Mutations in an antibody against a LuxR family regulator

The target is a bacterial regulatory protein of the LuxR family from Enterobacteriaceae, with the sequence: MLKIKNDYFTLSVDLSSGRLTRKEKEIIRLLLAGYDAMTVSILTERSVKTVSTQKLSAYKKLGVKSDLTLFPVLIKRWGMQVSCHTQPLISGRPADAGSDLTHESGQ

The starting antibody Fv, its heavy (H:) and light (L:) chains each numbered sequentially, is: VH: EVQLVESGGGLVQPGGSLRLSCAASGFTVSNYLIHWVRQSPGKGLEWVARIYAARGLTRYADSVKGRFTISADTSKNTAYLQMNSLRAEDTAIYYCSRSRVSGSGPLDYWGQGTLVTVSS VL: DIQMTQSPILLSASVGDRVTITCRASQDIMNLLAWYQQRTNGSPRLLIYSASTLYSGVPSRFSGSRSGTDFTLTISSLQPEDIADYYCQQSADLPYTFGAGTKVEIK

All structures and binding effects described here, however plausible, are computed and have not been measured.

The first design pairs H:P106D with L:M30D, and the predicted result is a large loss of binding. H:Pro106 has no steady contact, while L:Met30 lies against Val48 and Lys49 of the target (whose residues carry no prefix). The variant cannot be placed reliably. A carboxylate may suit Val48 poorly, but either mutation could be responsible.

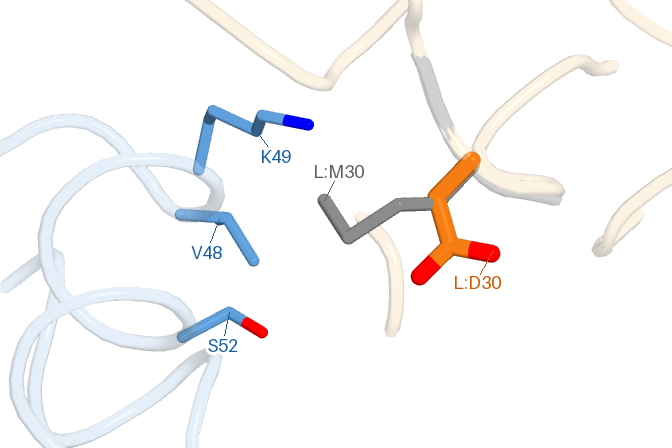
L:M30D, laid onto the earlier pose near Val48, Lys49 and Ser52, with the old side chain gray, the new one orange and target residues blue. Dashes in these pictures mark polar contacts in a single prediction; the description keeps to bonds found in a majority of the models.

Adding H:Y52A should make binding much weaker. H:Tyr52, in CDR-H2, only grazes Ile42 and Leu43, yet with alanine no dependable binding geometry emerges. The ring probably covers this hydrophobic helical surface or supports the surrounding loop.

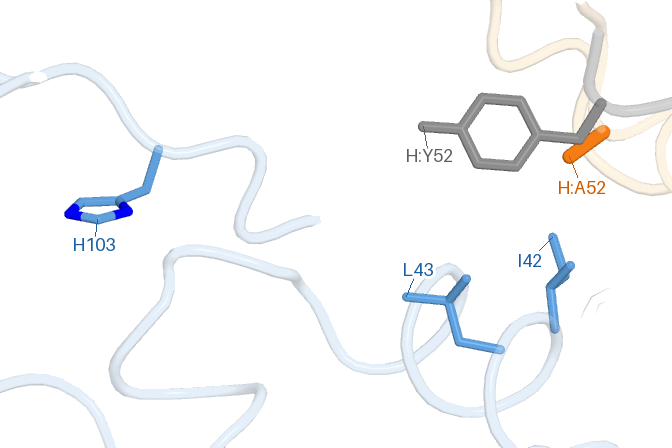
H:Y52A beside Ile42 and Leu43.

L:A92Y is predicted to yield a looser binder. L:Ala92, in CDR-L3, shares a backbone hydrogen bond with Val48. Tyrosine instead rests against Val48 and Lys49, while L:Met30 loses Lys49 and L:Asp93 loses Ser47. The ring seems to prevent the close approach that alanine allows.

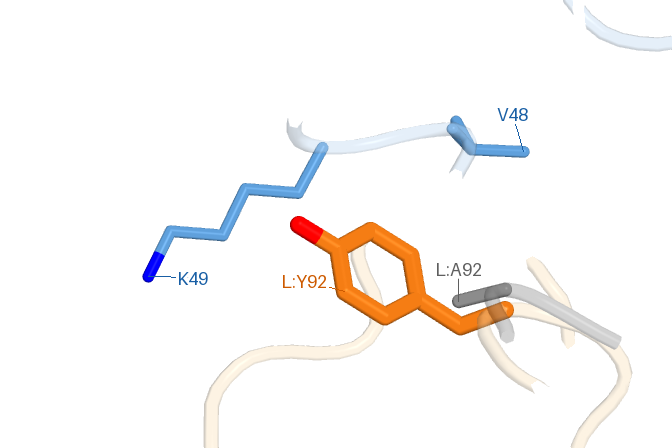
L:A92Y beside Val48 and Lys49.

For H:R55K with L:Y49F, the prediction is essentially no change. Lysine keeps the arginine's contact with Leu43 but not its hydrogen bond to Tyr35. Meanwhile, framework residue L:Phe49 reaches Gln107, and H:Tyr52 settles against Leu43. These changes may offset each other, and the starting design stays.

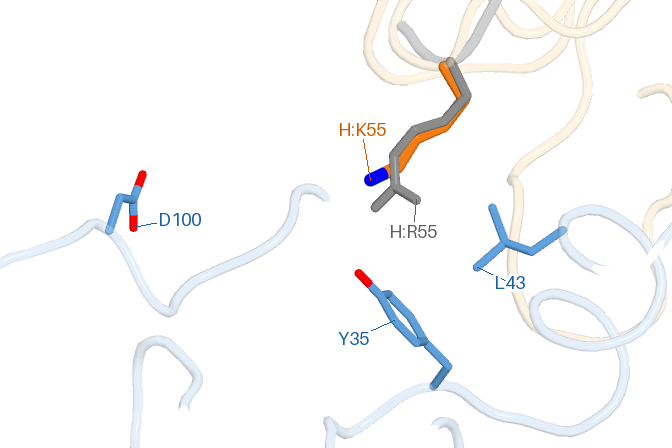
H:R55K near Tyr35 and Leu43.

Introducing H:R100Q and H:G105S together should greatly weaken binding. In CDR-H3, H:Arg100 hydrogen-bonds to Gln107 and H:Gly105 brushes Met38. The variant has no trustworthy pose, which could reflect either the lost charge or the lost freedom of glycine.

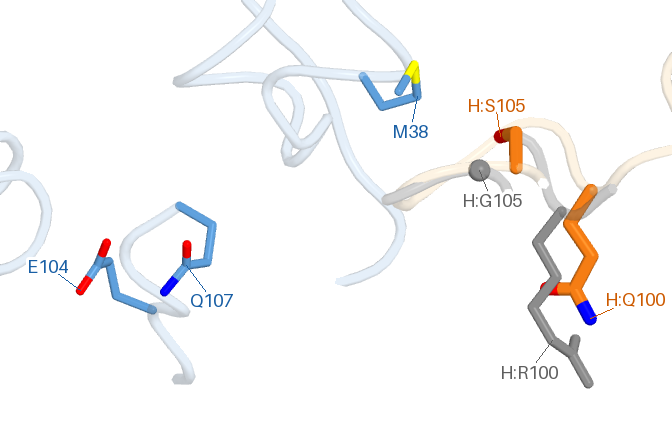
H:R100Q and H:G105S with Met38, Glu104 and Gln107.

H:G103S is expected to give a far looser binder. The backbone of H:Gly103 hydrogen-bonds to Asp36, and with serine the complex becomes uncertain. Since even this small side chain is costly, the loop may need a conformation or a close fit peculiar to glycine.

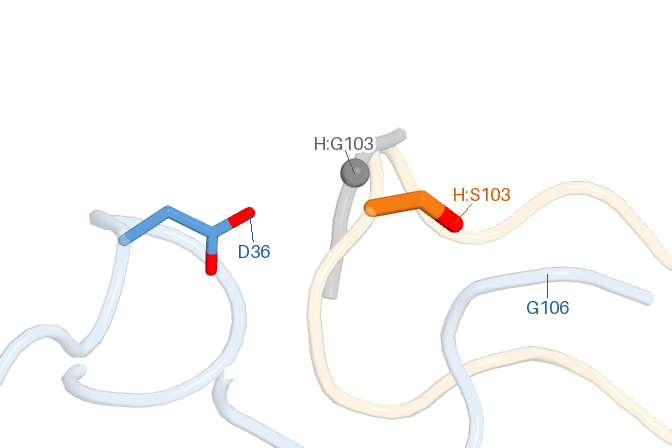
H:G103S near Asp36 and Gly106.

The prediction for H:P106A with L:M30L is a gain. Neither proline nor alanine makes steady contact, and leucine touches Val48, Lys49 and Ser52 only lightly, whereas methionine sat firmly against the first two. The contacts do not explain the gain, and neither mutation is tested alone. Both are kept in what becomes the best design so far.

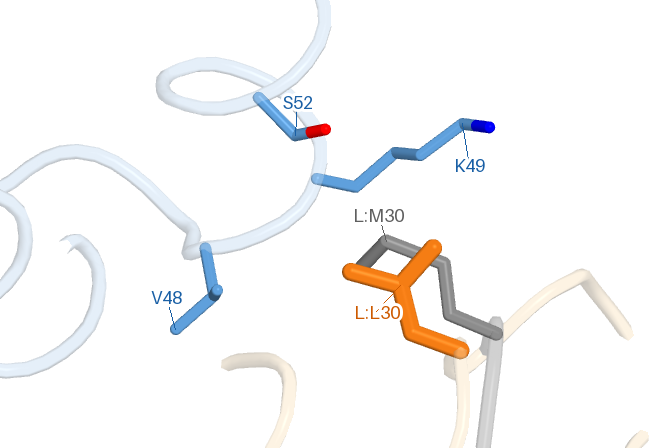
L:M30L beside Val48, Lys49 and Ser52.

Adding H:L33F should make binding much weaker. H:Leu33, in CDR-H1, nestles against Ile42, but phenylalanine leaves no well-defined complex. The rigid ring may be too large for a space that branched leucine fits.

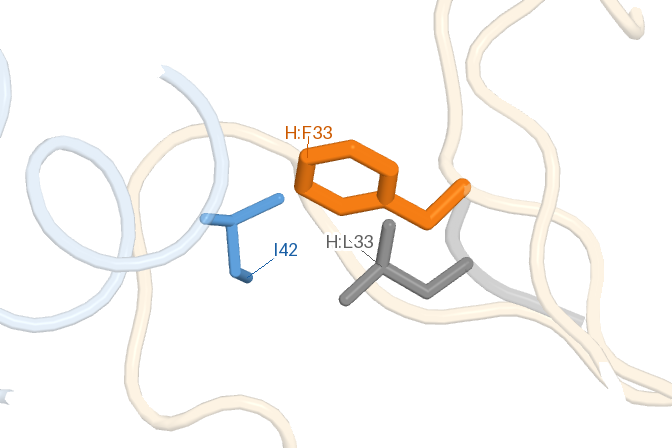
H:L33F beside Ile42.

L:N31D is predicted to loosen binding. Neither residue at this CDR-L1 position steadily touches the target, but the pose shifts, and H:Arg100 gains a salt bridge to Glu104 and contact with Gln107. The mutation apparently acts indirectly, and a new salt bridge does not guarantee a better design.

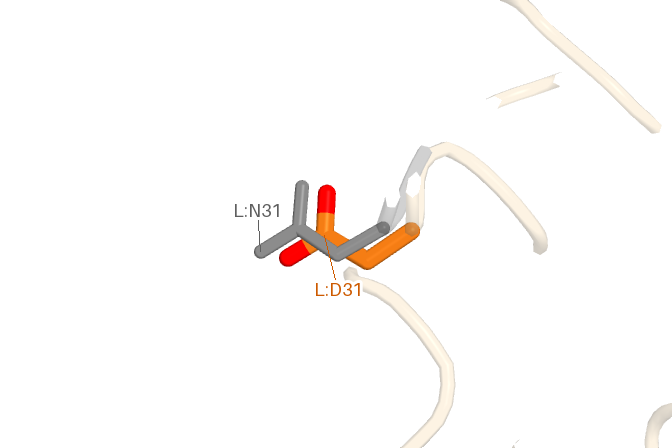
L:N31D, with no target residue close enough to be drawn.

For H:S104Y, the computed effect is a loss. Serine and tyrosine both merely skim Met38, so the ring adds bulk to CDR-H3 without a firmer contact. The contacts offer no clear cause for the decline.

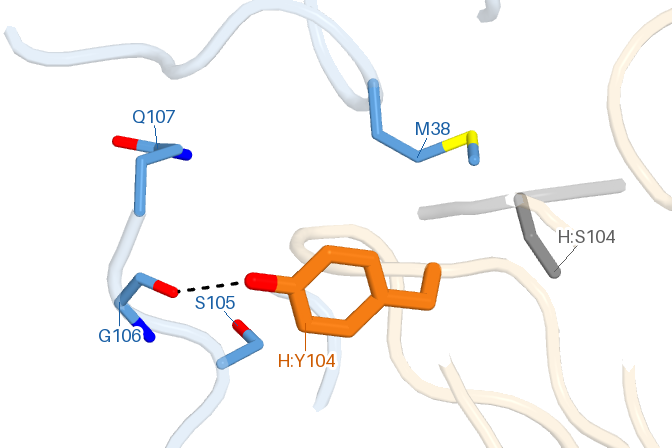
H:S104Y near Met38, Gly106 and Gln107.

Introducing H:S104R should weaken binding sharply. The serine's light touch on Met38 gives way to a complex that cannot be modelled with confidence. A long, charged side chain may be hard to accommodate beside this hydrophobic residue.

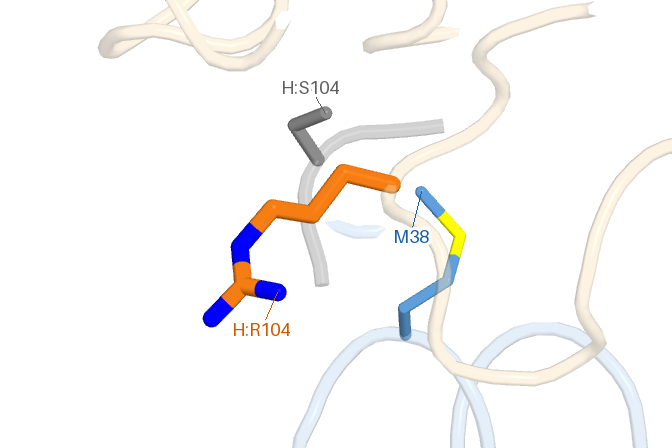
H:S104R beside Met38.

H:G103F with L:S91L is expected to yield a far looser binder. H:Phe103 retains the backbone hydrogen bond to Asp36 and adds contact with Ser99. L:Leu91 grazes only Met38, where serine also reached Val48, and the salt bridge from L:Asp28 to Lys49 disappears. Blame cannot be divided, but keeping the Asp36 bond is evidently not enough.

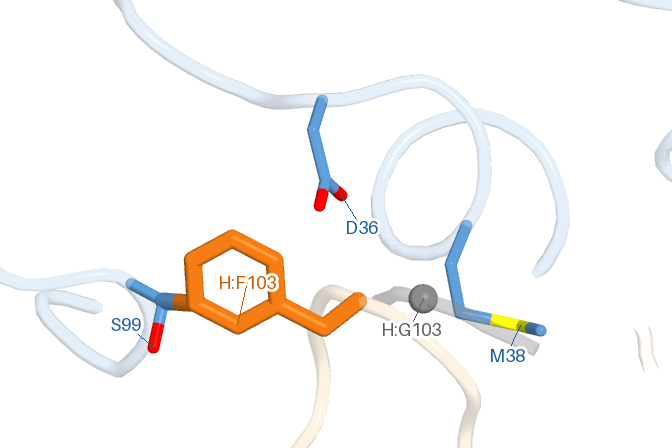
H:G103F near Asp36, Met38 and Ser99.

The prediction for H:G103L with L:S91G is a large loss. The glycine that bonds to Asp36 and the serine that brushes Met38 and Val48 are both replaced, and no credible pose results. This fits a need for glycine at H:103, although the light-chain mutation may contribute.

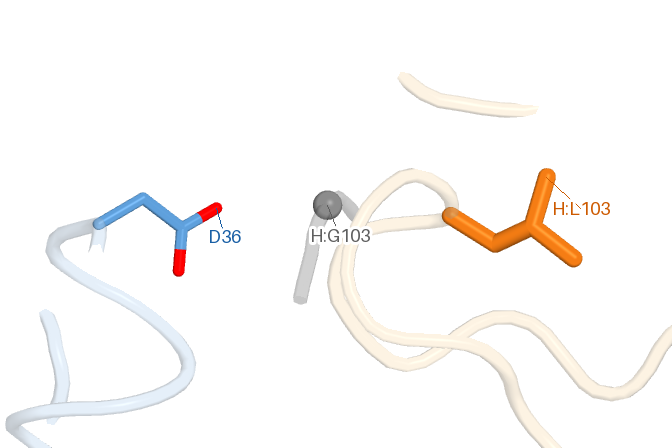
H:G103L, laid onto the earlier pose near Asp36.

Adding H:S104Y together with L:L32F should make binding tighter. H:Tyr104 has no steady contact, while L:Phe32 covers Met38 and Val48, as leucine did. L:Leu30 closes onto Val48, and H:Leu57 leaves Ile42. Because H:S104Y alone is unfavorable, the gain probably comes from L:L32F, whose broad ring may fill this hydrophobic patch better. Both mutations are carried forward.

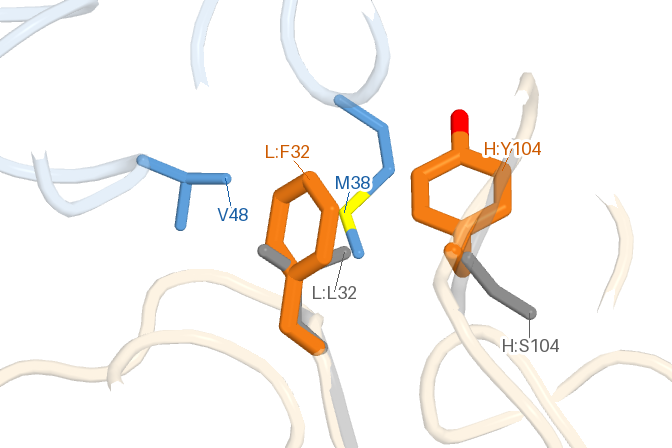
L:L32F and H:S104Y with Met38 and Val48, the old binder laid onto the new pose.

H:Y52W is predicted to yield a tighter binder. Tyrosine by now only skims Ile42, whereas tryptophan spreads across Thr39, Ile42 and Leu43, although H:Arg55 loses its contact with Leu43. Together with the alanine result, this suggests that the helix rewards a large aromatic face. This becomes the best design so far.

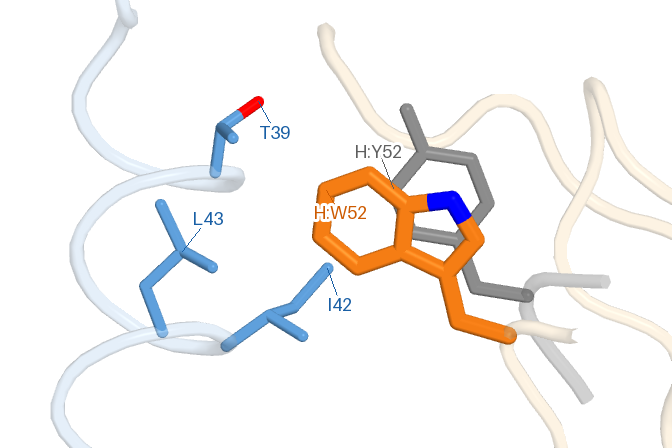
H:Y52W beside Thr39, Ile42 and Leu43.

For H:R100M with L:F32W, the computed effect is a large loss. Methionine gives up the arginine's faint contact with Gln107. Tryptophan still meets Met38 and Val48, but L:Leu30 loses Val48. The larger ring may crowd its neighbor, though the arginine is also missing from another design that fares very poorly, so the cause stays open.

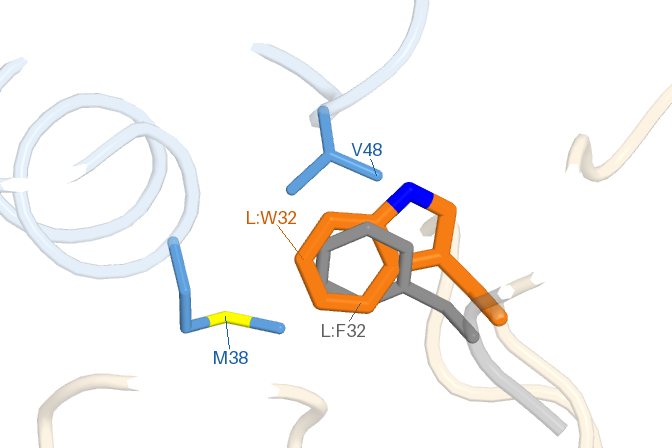
L:F32W beside Met38 and Val48.

Introducing H:Y32Q and L:S91Y should make binding weaker. Glutamine loses the tyrosine's slight contact with Gly106, while L:Tyr91 presses on Met38 more firmly than serine. H:Leu57 replaces H:Arg50 against Ile42, and H:Val101 gains a backbone-to-backbone hydrogen bond with Thr39. L:Asp28 trades its salt bridge and packing with Lys49 for a backbone hydrogen bond, an exchange that may outweigh the new contacts.

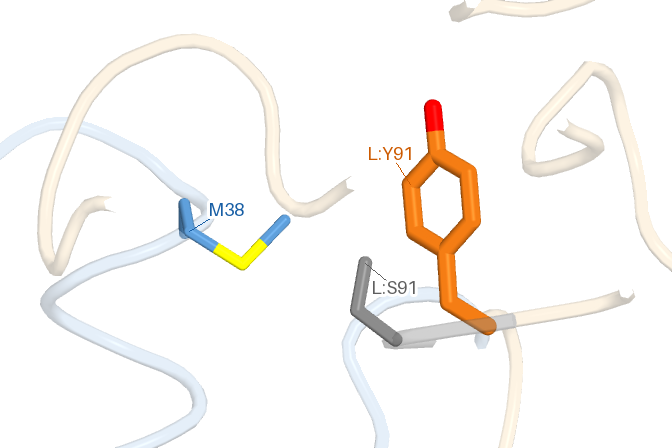
L:S91Y beside Met38.

L:F32Y with L:Y96F is expected to bind about as well as the best design so far, and is not adopted. L:Tyr32 preserves the contacts with Met38 and Val48, L:Phe96 loses a marginal touch on Met38, and H:Leu33 leaves Ile42. The added hydroxyl at L:32 appears tolerable, at least in this pairing.

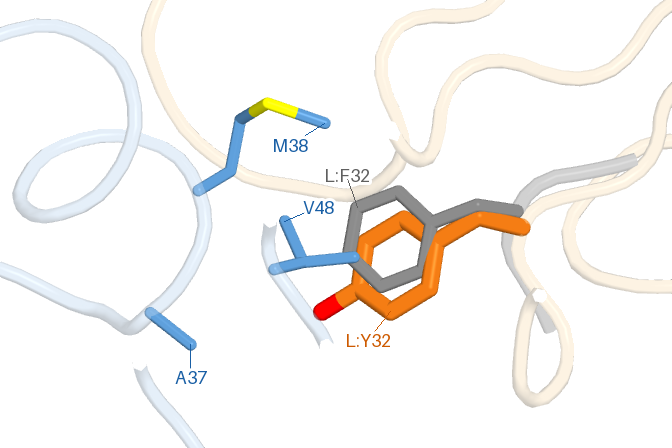
L:F32Y near Ala37, Met38 and Val48.

The best design overall carries H:Y52W, H:S104Y, H:P106A, L:M30L and L:L32F. It is predicted to bind far better than the starting antibody, with a confidently modelled interface, and its sequence is: VH: EVQLVESGGGLVQPGGSLRLSCAASGFTVSNYLIHWVRQSPGKGLEWVARIWAARGLTRYADSVKGRFTISADTSKNTAYLQMNSLRAEDTAIYYCSRSRVSGYGALDYWGQGTLVTVSS VL: DIQMTQSPILLSASVGDRVTITCRASQDILNFLAWYQQRTNGSPRLLIYSASTLYSGVPSRFSGSRSGTDFTLTISSLQPEDIADYYCQQSADLPYTFGAGTKVEIK

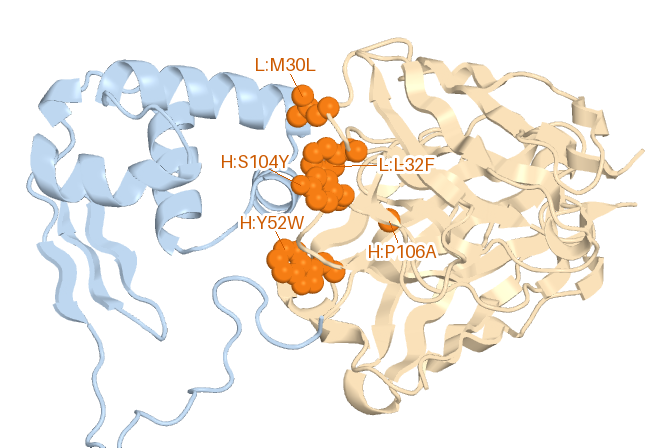
The whole final complex, with the target pale blue, the binder pale orange and side chains that differ from the start as orange spheres.

The predictions favor a binder that covers two largely hydrophobic helical patches on this target. Thr39, Ile42 and Leu43 suit a large aromatic residue at H:52, best tryptophan among those tried, with leucine at H:33 and H:Arg50 also against Ile42. Met38 and Val48 suit phenylalanine, or perhaps tyrosine, at L:32, with L:Leu30 alongside at Val48 and Lys49.

Around these patches, the favored design keeps backbone hydrogen bonds from H:Gly103 to Asp36, H:Val101 to Thr39 and L:Ala92 to Val48, with glycine and alanine apparently allowing close approach. L:Asp93 rests against Ser47, and acidic L:Asp28 pairs with Lys49, a salt bridge lost in two poorer designs. The hydrogen bond from H:Arg55 to Tyr35 seems more dispensable.

The predictions argue against replacing H:Gly103, shrinking H:52 to alanine, adding a ring at H:33 or L:92, and placing arginine at H:104 or aspartate at L:31. Replacing H:Arg100 or L:Ser91, or introducing L:Asp30, H:Asp106 or L:Trp32, also looks risky, although these mutations are seen only in combinations.